The surface covered by the binder was a mostly helical patch, interrupted by a short loop, on a DUF86 domain-containing protein from Anaerolineae. It offered a mixture of charged and nonpolar side chains, and the binder was a nanobody. Every structure and outcome here was computed, with no binding measurements behind it.

Target sequence: MKSNSDYLRDLAAEVDHLKVFTREGKAAFLKDERTQYAVMMAYMRIGEIAKRLPDEWLNAHPEVEWRAIKGFRDVLIHRYDAILPERVWEAIEKLDILKKAVSALLAVHKDDSHSE

Starting nanobody: QVQLQESGGGLVQAGGSLRLSCAASGSISSINFMGWYRQAPGKEREFVAGILTDGTASYADSVKGRFTISRDNAKNTVYLQMNSLKPEDTAVYYCAVRVLRPSRGSIFFYDYYEYWGQGTQVTVSS

Predicted starting complex, target first:
Amino acid sequence: MKSNSDYLRDLAAEVDHLKVFTREGKAAFLKDERTQYAVMMAYMRIGEIAKRLPDEWLNAHPEVEWRAIKGFRDVLIHRYDAILPERVWEAIEKLDILKKAVSALLAVHKDDSHSE
Amino acid sequence: QVQLQESGGGLVQAGGSLRLSCAASGSISSINFMGWYRQAPGKEREFVAGILTDGTASYADSVKGRFTISRDNAKNTVYLQMNSLKPEDTAVYYCAVRVLRPSRGSIFFYDYYEYWGQGTQVTVSS
């Protein structure tokens, strides 16, 4: 059973996946549907993980639009034809905002774990 | 930019109460998040409480039921009412604010400025 800190670590891992998937840059991303699917899946997983975190943790970071990320699964399932790769790339350009938020949450909520 | 002035810290007996204030001043139009963090000697800074523009409040588990956060949007001031204080609440308390830049956002993220106060000492004696 995963703790809240475990979910934060999973979220951090998905952020790292996004950086790896997109290291070839915007032009490569826009031409490669496989990479686009991988990025969308990673953002969907980020949204599902965020649903598991306490709201009080997330509310400390309004620079992340948590409702939009949490809702991305529904967009992928029901409105897949409305997804523009260019808009997804805009989220990649701002990924460091999410990375900083997650790092701050890990620093504040770490080391309570027996999972060592 | 934004300057933060904390006040209200001090020495109090266990079981007592203190009220912290943090006034934000400067040229920023709207402050999206105002919060309190604390750092005890030899420990890392931890979240205490935060409040959004609409009054949505959040608390660390360790202070829930004892601390109350509120804000006055007209004065750009956040308050932390600390009741039933314990020696483990002893720390330097820092005010922090985040000001979002909506015109610099994406579908999931906003650029932002973050500001911190200099801290106020709270000491709870047994």
């Amino acid at each position: 059973m995963k703790s809240n800190s475990d979910y934060l670590r999973d979220l951090a891992a998905e952020v790292d996946h996004l950086k790896v998937f997109t290291r070839e840059g915007k032009a490569a991303f826009l031409k490669d549907e496989r990479t686009q699917y991988a990025v969308m899946m990673a953002y969907m997983r980020i949204g599902e993980i965020a649903k598991r975190l306490p709201d009080e943790w997330l509310n400390a970071h309004p620079e992340v639009e948590w409702r939009a990320i949490k809702g991305f699964r529904d967009v992928l399932i029901h409105r897949y034809d409305a997804i523009l790769p260019e808009r997804v790339w805009e989220a990649i350009e701002k990924l460091d905002i999410l990375k900083k938020a997650v790092s701050a949450l890990l620093a504040v909520h770490k080391d309570d774990s027996h999972s060592e | 930019q934004v300057q933060l002035q904390e006040s209200g810290g001090g020495l109090v007996q266990a079981g007592g109460s203190l009220r912290l204030s943090c006034a934000a001043s400067g040229s920023i139009s709207s402050i999206n998040f105002m919060g309190w963090y604390r750092q005890a000697p030899g420990k890392e800074r931890e979240f205490v409480a935060g409040i959004l523009t609409d009054g949505t409040a959040s608390y660390a588990d360790s202070v829930k039921g004892r601390f109350t956060i509120s804000r006055d949007n007209a004065k750009n001031t956040v308050y932390l009412q600390m009741n039933s204080l314990k020696p483990e609440d002893t720390a330097v308390y820092y005010c922090a604010v985040r000001v979002l830049r909506p015109s610099r956002g994406s579908i999931f993220f906003y650029d932002y400025y973050e500001y911190w106060g200099q801290g106020t000492q709270v000491t709870v004696s047994s």

Residues were numbered sequentially along each chain, without an antibody numbering scheme. At the start, the nanobody's CDR1 and CDR2 lay near the target's Glu56 to Pro62, while its long CDR3 ran along the target loop and onto the neighboring helices. Every replacement was in the nanobody, and each mutant was compared with the baseline, the best design up to that point.

Tyr110→Arg, in CDR3, made the nanobody more likely to bind, by the model. Tyrosine had packed against the target's Glu63 and shared a backbone hydrogen bond with it. Arginine kept both interactions and reached the target's Glu65 to form a salt bridge. A positive charge probably suited this acidic loop, and the mutant became the baseline.

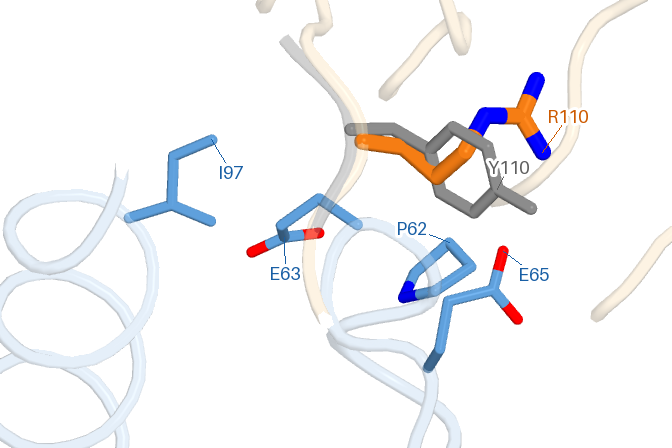
Tyr110→Arg beside the target's Pro62, Glu63 and Glu65, with the old side chain gray, the new one orange and target residues blue. Dashes in these pictures mark polar contacts in a single prediction; the text counts only contacts that most of the models share.

With Phe33→Trp in CDR1, the model found binding far less likely. Phenylalanine had rested on the target's Ala60 and Pro62, whereas the mutant could not be placed reliably. The larger ring may have been hard to accommodate in this baseline, but there was no dependable structure to show why.

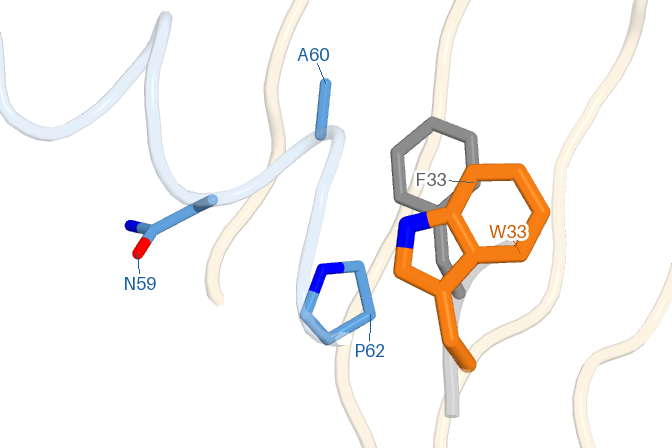
Phe33→Trp near the target's Asn59, Ala60 and Pro62.

Phe33→Leu together with Phe108→Leu, in CDR3, was also far less likely to bind in the model. Besides the CDR1 ring, this removed one that had packed against the target's Tyr43, Ala68, Ile69 and Phe72. No convincing complex emerged. Leucine is hydrophobic but lacks a broad, flat face, which could have mattered at either position.

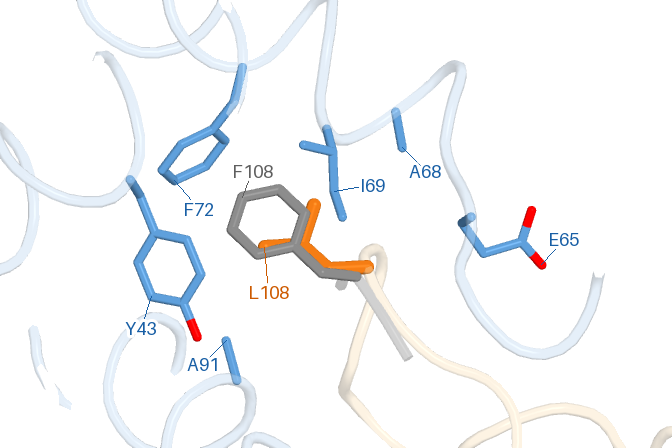
Phe108→Leu among the target's Tyr43, Ala68, Ile69 and Phe72.

Ser58→Asp, in CDR2, sharply lowered the predicted likelihood of binding. Serine had lain against the target's Glu56 and hydrogen-bonded to its backbone. The mutant's position on the target was uncertain, plausibly because aspartate brought a negative charge up against that glutamate.

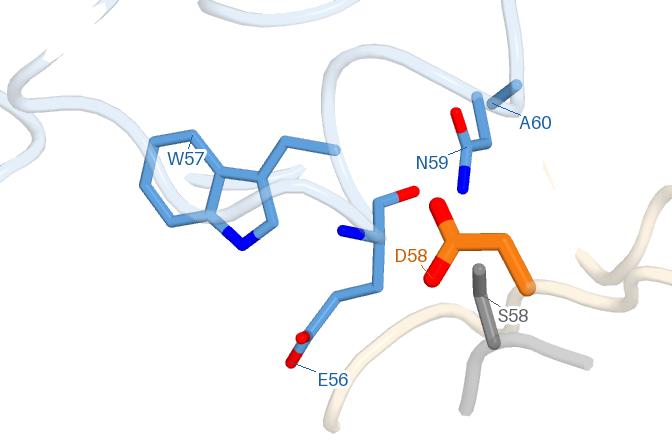
Ser58→Asp near the target's Glu56, Asn59 and Ala60.

Phe33→Trp combined with Arg98→Lys, in CDR3, was more likely to bind, by the model, and became the baseline. Tryptophan covered the target's Ala60 and Pro62, as phenylalanine had. Lysine kept arginine's hydrogen bond to the backbone of Ala60, added one to the target's His61, and packed against the target's Glu63 with a salt bridge. Since tryptophan alone had fared badly, lysine seemed to supply the benefit or to help the larger ring fit.

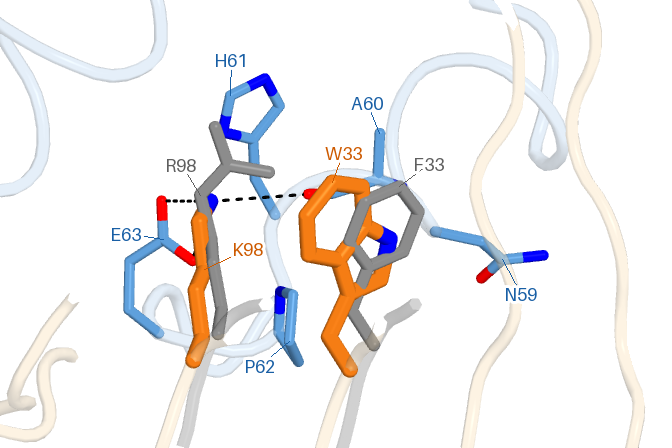
Arg98→Lys and Phe33→Trp around the target's Ala60, His61, Pro62 and Glu63.

Phe109→Glu, in CDR3, left the nanobody far less likely to bind, according to the model. The ring had sat among the target's Tyr43, Val64, Ala91, Ile97 and Leu98, and against its Lys94. No reliable complex was predicted with glutamate. Burying a charge in such nonpolar surroundings probably cost more than the nearby lysine could repay.

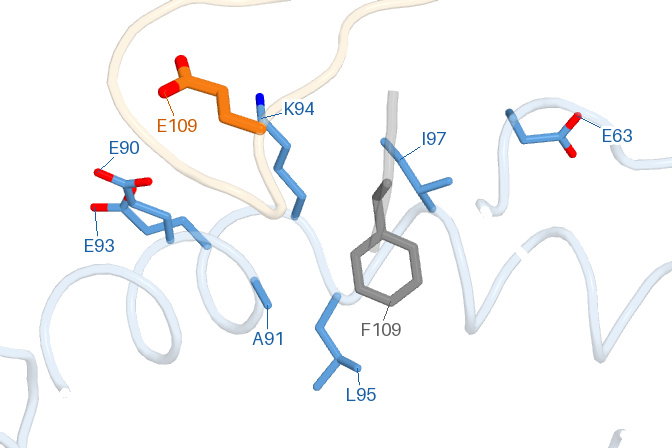
Phe109→Glu, laid onto the earlier design's pose, near the target's Ala91, Lys94 and Ile97.

The CDR2 pair Leu52→Arg and Tyr59→Arg reduced the modeled chance of binding. Leucine had packed on the target's Asn59 and Pro62, but arginine kept only Asn59. At nanobody position 59, a backbone hydrogen bond to the target's Glu56 gave way to a glancing contact. Either loss could have been responsible, and extra positive charge near Glu56 did not compensate.

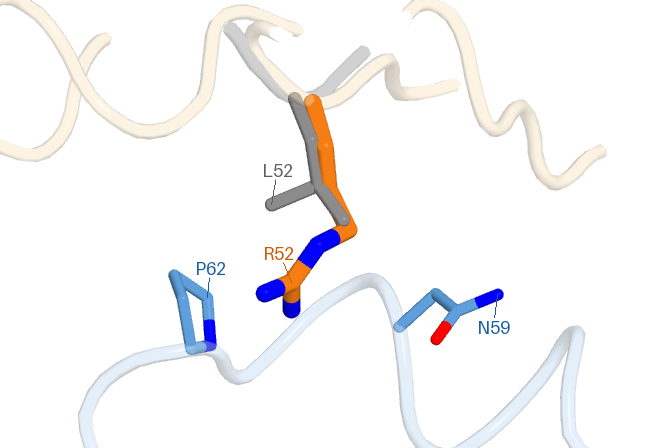
Leu52→Arg beside the target's Asn59 and Pro62.

Thr56→Ser in CDR2, with Tyr113→Thr in CDR3, gave a mutant that the model considered more likely to bind. Threonine had packed on the target's Asn59, which serine only brushed, and neither residue at position 113 made a lasting target contact. The nanobody's Arg110 regained its salt bridge to the target's Glu65, which had lapsed in the baseline. The contacts at the replaced positions did not explain the gain, and both replacements were carried forward.

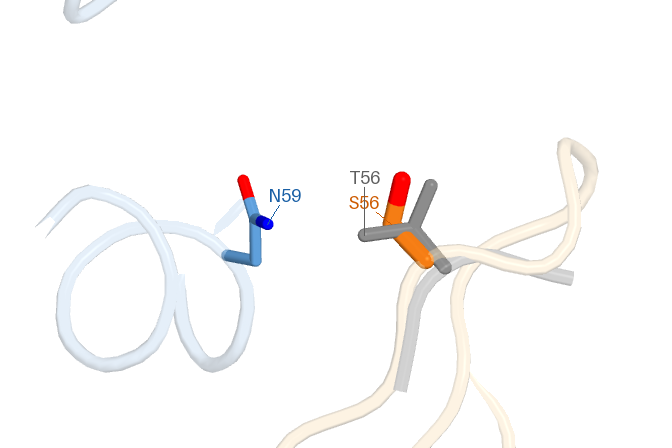
Thr56→Ser beside the target's Asn59.

After Asp111→Leu in CDR3, predicted binding was far less likely. Aspartate had formed a salt bridge with the target's Lys94, against which leucine could only pack. The nanobody's Tyr59 and Lys98 also lost their hydrogen bonds to the target, although other contacts appeared. The charge pair may therefore have helped to position the wider interface.

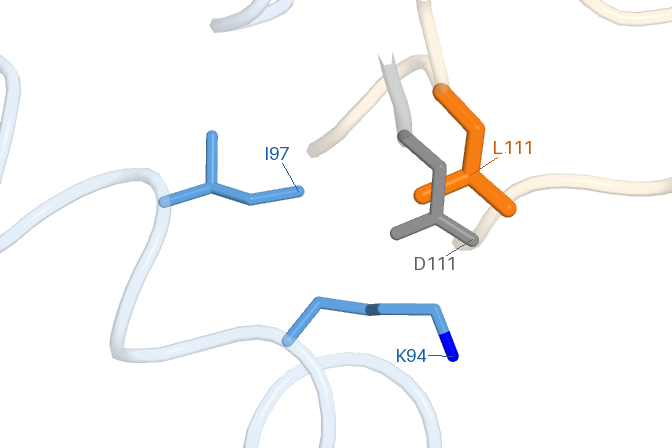
Asp111→Leu near the target's Lys94 and Ile97.

Ile107→Ser, in CDR3, was about as likely to bind as the baseline, by the model, and was not kept. Isoleucine had leaned on the target's Arg87, while serine merely grazed the target's Glu65 and Ala68. The packing on Arg87 apparently contributed little.

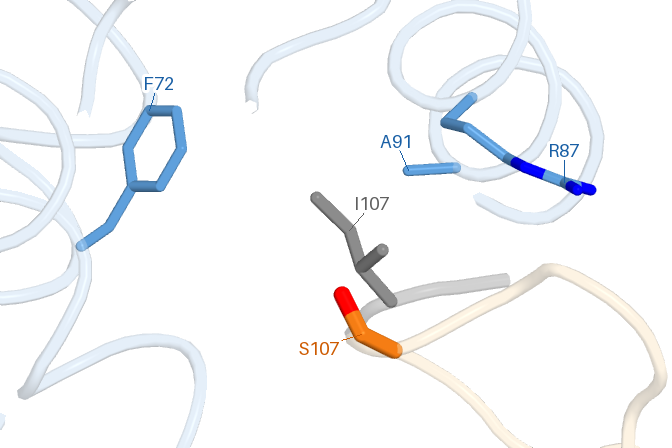
Ile107→Ser near the target's Phe72, Arg87 and Ala91.

The model judged Ser56→Asp with Tyr59→Asp, both in CDR2, less likely to bind. Nanobody position 56 still only skimmed the target's Asn59, but position 59 lost its backbone hydrogen bond to the target's Glu56 and had no steady contact left. Added negative charge near that glutamate may have been unfavorable, though the replacements were not tested separately.

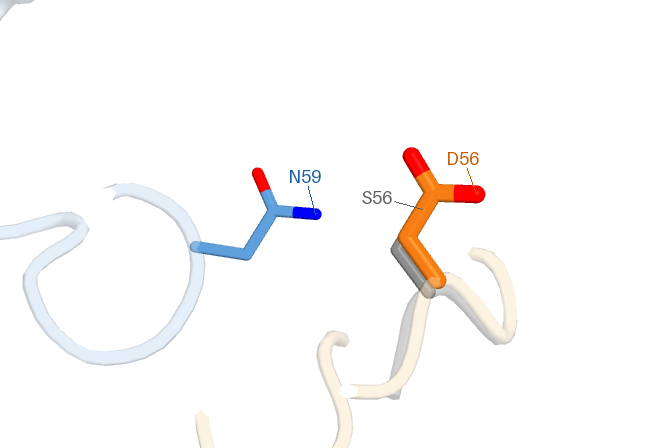
Ser56→Asp beside the target's Asn59.

Leu52→Phe, in CDR2, brought a large fall in the predicted chance of binding. Leucine had fitted against the target's Asn59 and Pro62, and the mutant yielded no trustworthy complex. A rigid aromatic ring may have suited this spot less well than a compact, branched side chain.

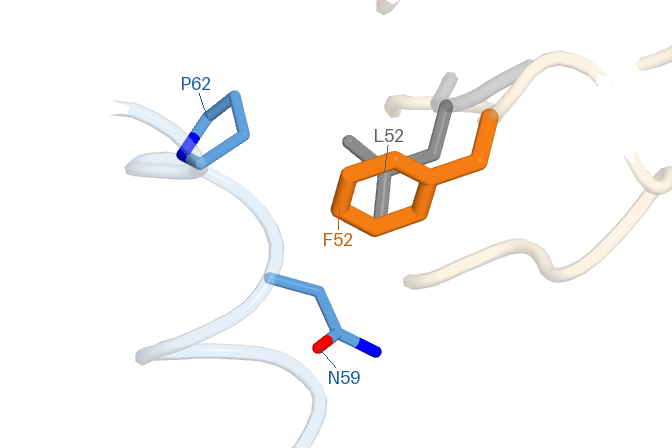
Leu52→Phe beside the target's Asn59 and Pro62.

The CDR3 mutant Phe108→Ser was far less likely to bind, by the model. Phenylalanine had packed against the target's Tyr43, Ala68, Ile69, Phe72 and Ala91, while sharing a backbone hydrogen bond with the target's Glu65. The mutant could not be docked with confidence. Serine presumably left this hydrophobic site unfilled, and here the loss could be traced to position 108 alone.

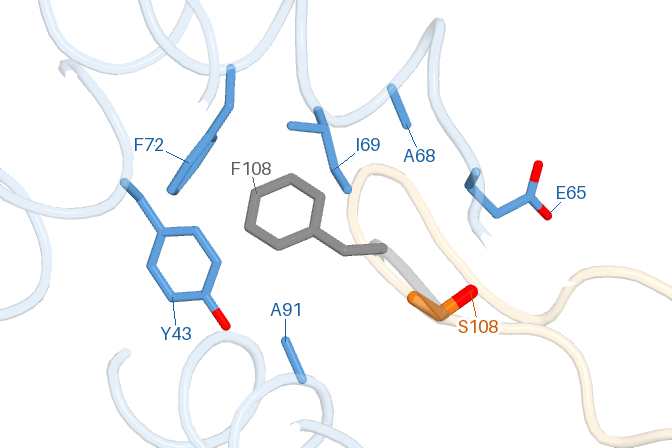
Phe108→Ser among the target's Tyr43, Ile69, Phe72 and Ala91.

With Ser58→Gly in CDR2, binding became less likely in the model. Serine's packing on the target's Glu56 dwindled to a faint touch, and the nanobody's Tyr59 lost its backbone hydrogen bond to the same residue. Glycine, flexible and without a side chain, may have loosened this part of CDR2.

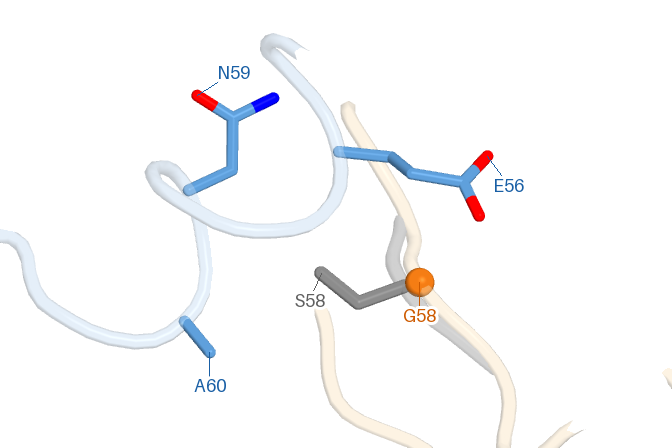
Ser58→Gly near the target's Glu56, Asn59 and Ala60.

Trp33→Phe in CDR1, with Gly105→Ser in CDR3, left the predicted likelihood of binding essentially unchanged, so the baseline stood. Both rings packed on the target's Ala60 and Pro62. Serine lost the backbone hydrogen bond that glycine had made to the target's Arg87. Unless the effects canceled, neither that bond nor the larger ring mattered much alongside the nanobody's Lys98.

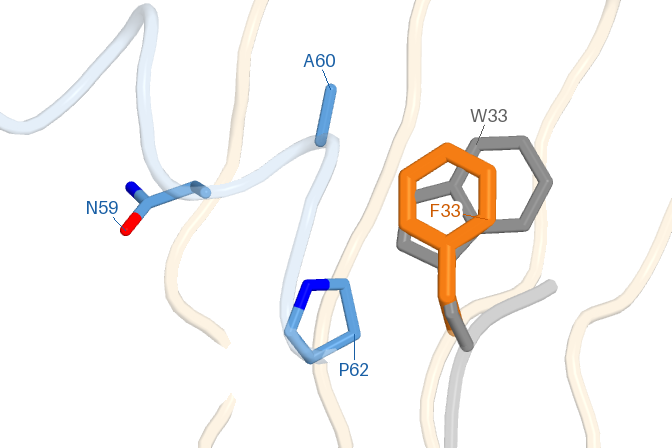
Trp33→Phe near the target's Asn59, Ala60 and Pro62.

Lys98→Arg and Ser106→Leu, both in CDR3, together made binding less likely, by the model. Arginine kept the bond to the target's Ala60 backbone and the salt bridge to its Glu63, but lost the His61 hydrogen bond and the packing on Glu63. Leucine gave up serine's contact with the target's Lys94. This was consistent with a preference for lysine at position 98, although leucine could have contributed to the drop.

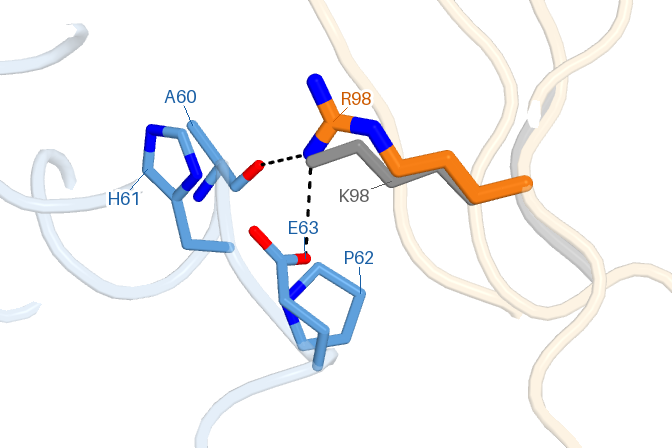
Lys98→Arg beside the target's Ala60, His61, Pro62 and Glu63.

For Leu52→Phe with Ser58→Trp, both in CDR2, the model made binding far less likely. Phenylalanine packed on the target's Asn59 and Pro62, as leucine had, and tryptophan spread beyond the target's Glu56 to its Asp55 and Asn59. However, the nanobody's Tyr59 lost its backbone hydrogen bond, and its framework Asp61 came close to the like-charged Glu56. The bulkier rings seemed to shift the interface, though Leu52→Phe had been very damaging even alone.

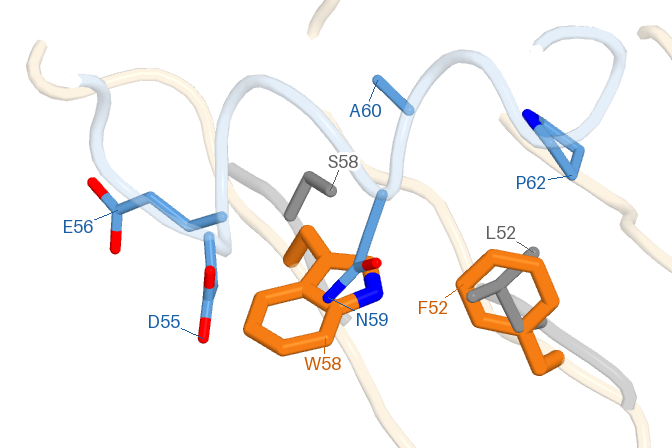
Ser58→Trp and Leu52→Phe near the target's Asp55, Glu56, Asn59 and Pro62.

Ile107→Phe with Asp111→Ile, both in CDR3, was far less likely to bind, according to the model. The original residues had packed on the target's Arg87 and formed a salt bridge with its Lys94, respectively, and the mutant had no dependable placement. Losing the charge was a plausible cause, given the result for Asp111→Leu, but the new ring could also have interfered.

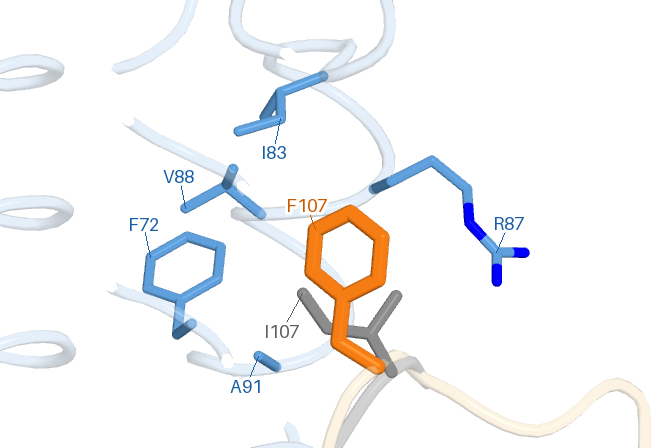
Ile107→Phe near the target's Phe72, Arg87 and Ala91.

The best design overall carried Phe33→Trp, Thr56→Ser, Arg98→Lys, Tyr110→Arg and Tyr113→Thr. By the model, it was far more likely to bind than the starting nanobody, and its interface was predicted with confidence.

Final nanobody: QVQLQESGGGLVQAGGSLRLSCAASGSISSINWMGWYRQAPGKEREFVAGILTDGSASYADSVKGRFTISRDNAKNTVYLQMNSLKPEDTAVYYCAVKVLRPSRGSIFFRDYTEYWGQGTQVTVSS

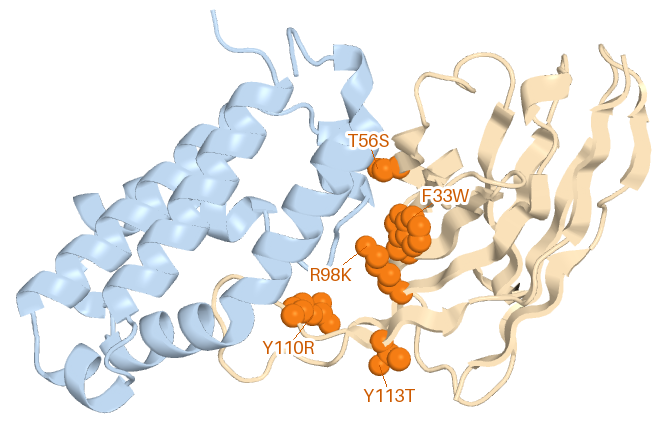
The whole final complex, with the target pale blue, the nanobody pale orange and side chains that differ from the start as orange spheres.

The predictions favored a hydrophobic core surrounded by matched charges. The nanobody's Phe108 and Phe109 filled the nonpolar surface around the target's Tyr43 and Ala91, and a polar or charged replacement there was very costly. Around them, the nanobody's Lys98 and Arg110 met the target's Glu63 and Glu65, while its Asp111 paired with the target's Lys94. Over the target's Ala60 and Pro62, either phenylalanine or tryptophan served at nanobody position 33 when Lys98 was present. In CDR2, the model preferred leucine at 52, serine at 58 and an intact backbone hydrogen bond from Tyr59 to the target's Glu56. Nanobody position 107 tolerated a small polar residue. The predictions argued against acidic groups near the target's Glu56, bulky rings at nanobody position 52, and trading the charge at 111 for a hydrophobic side chain.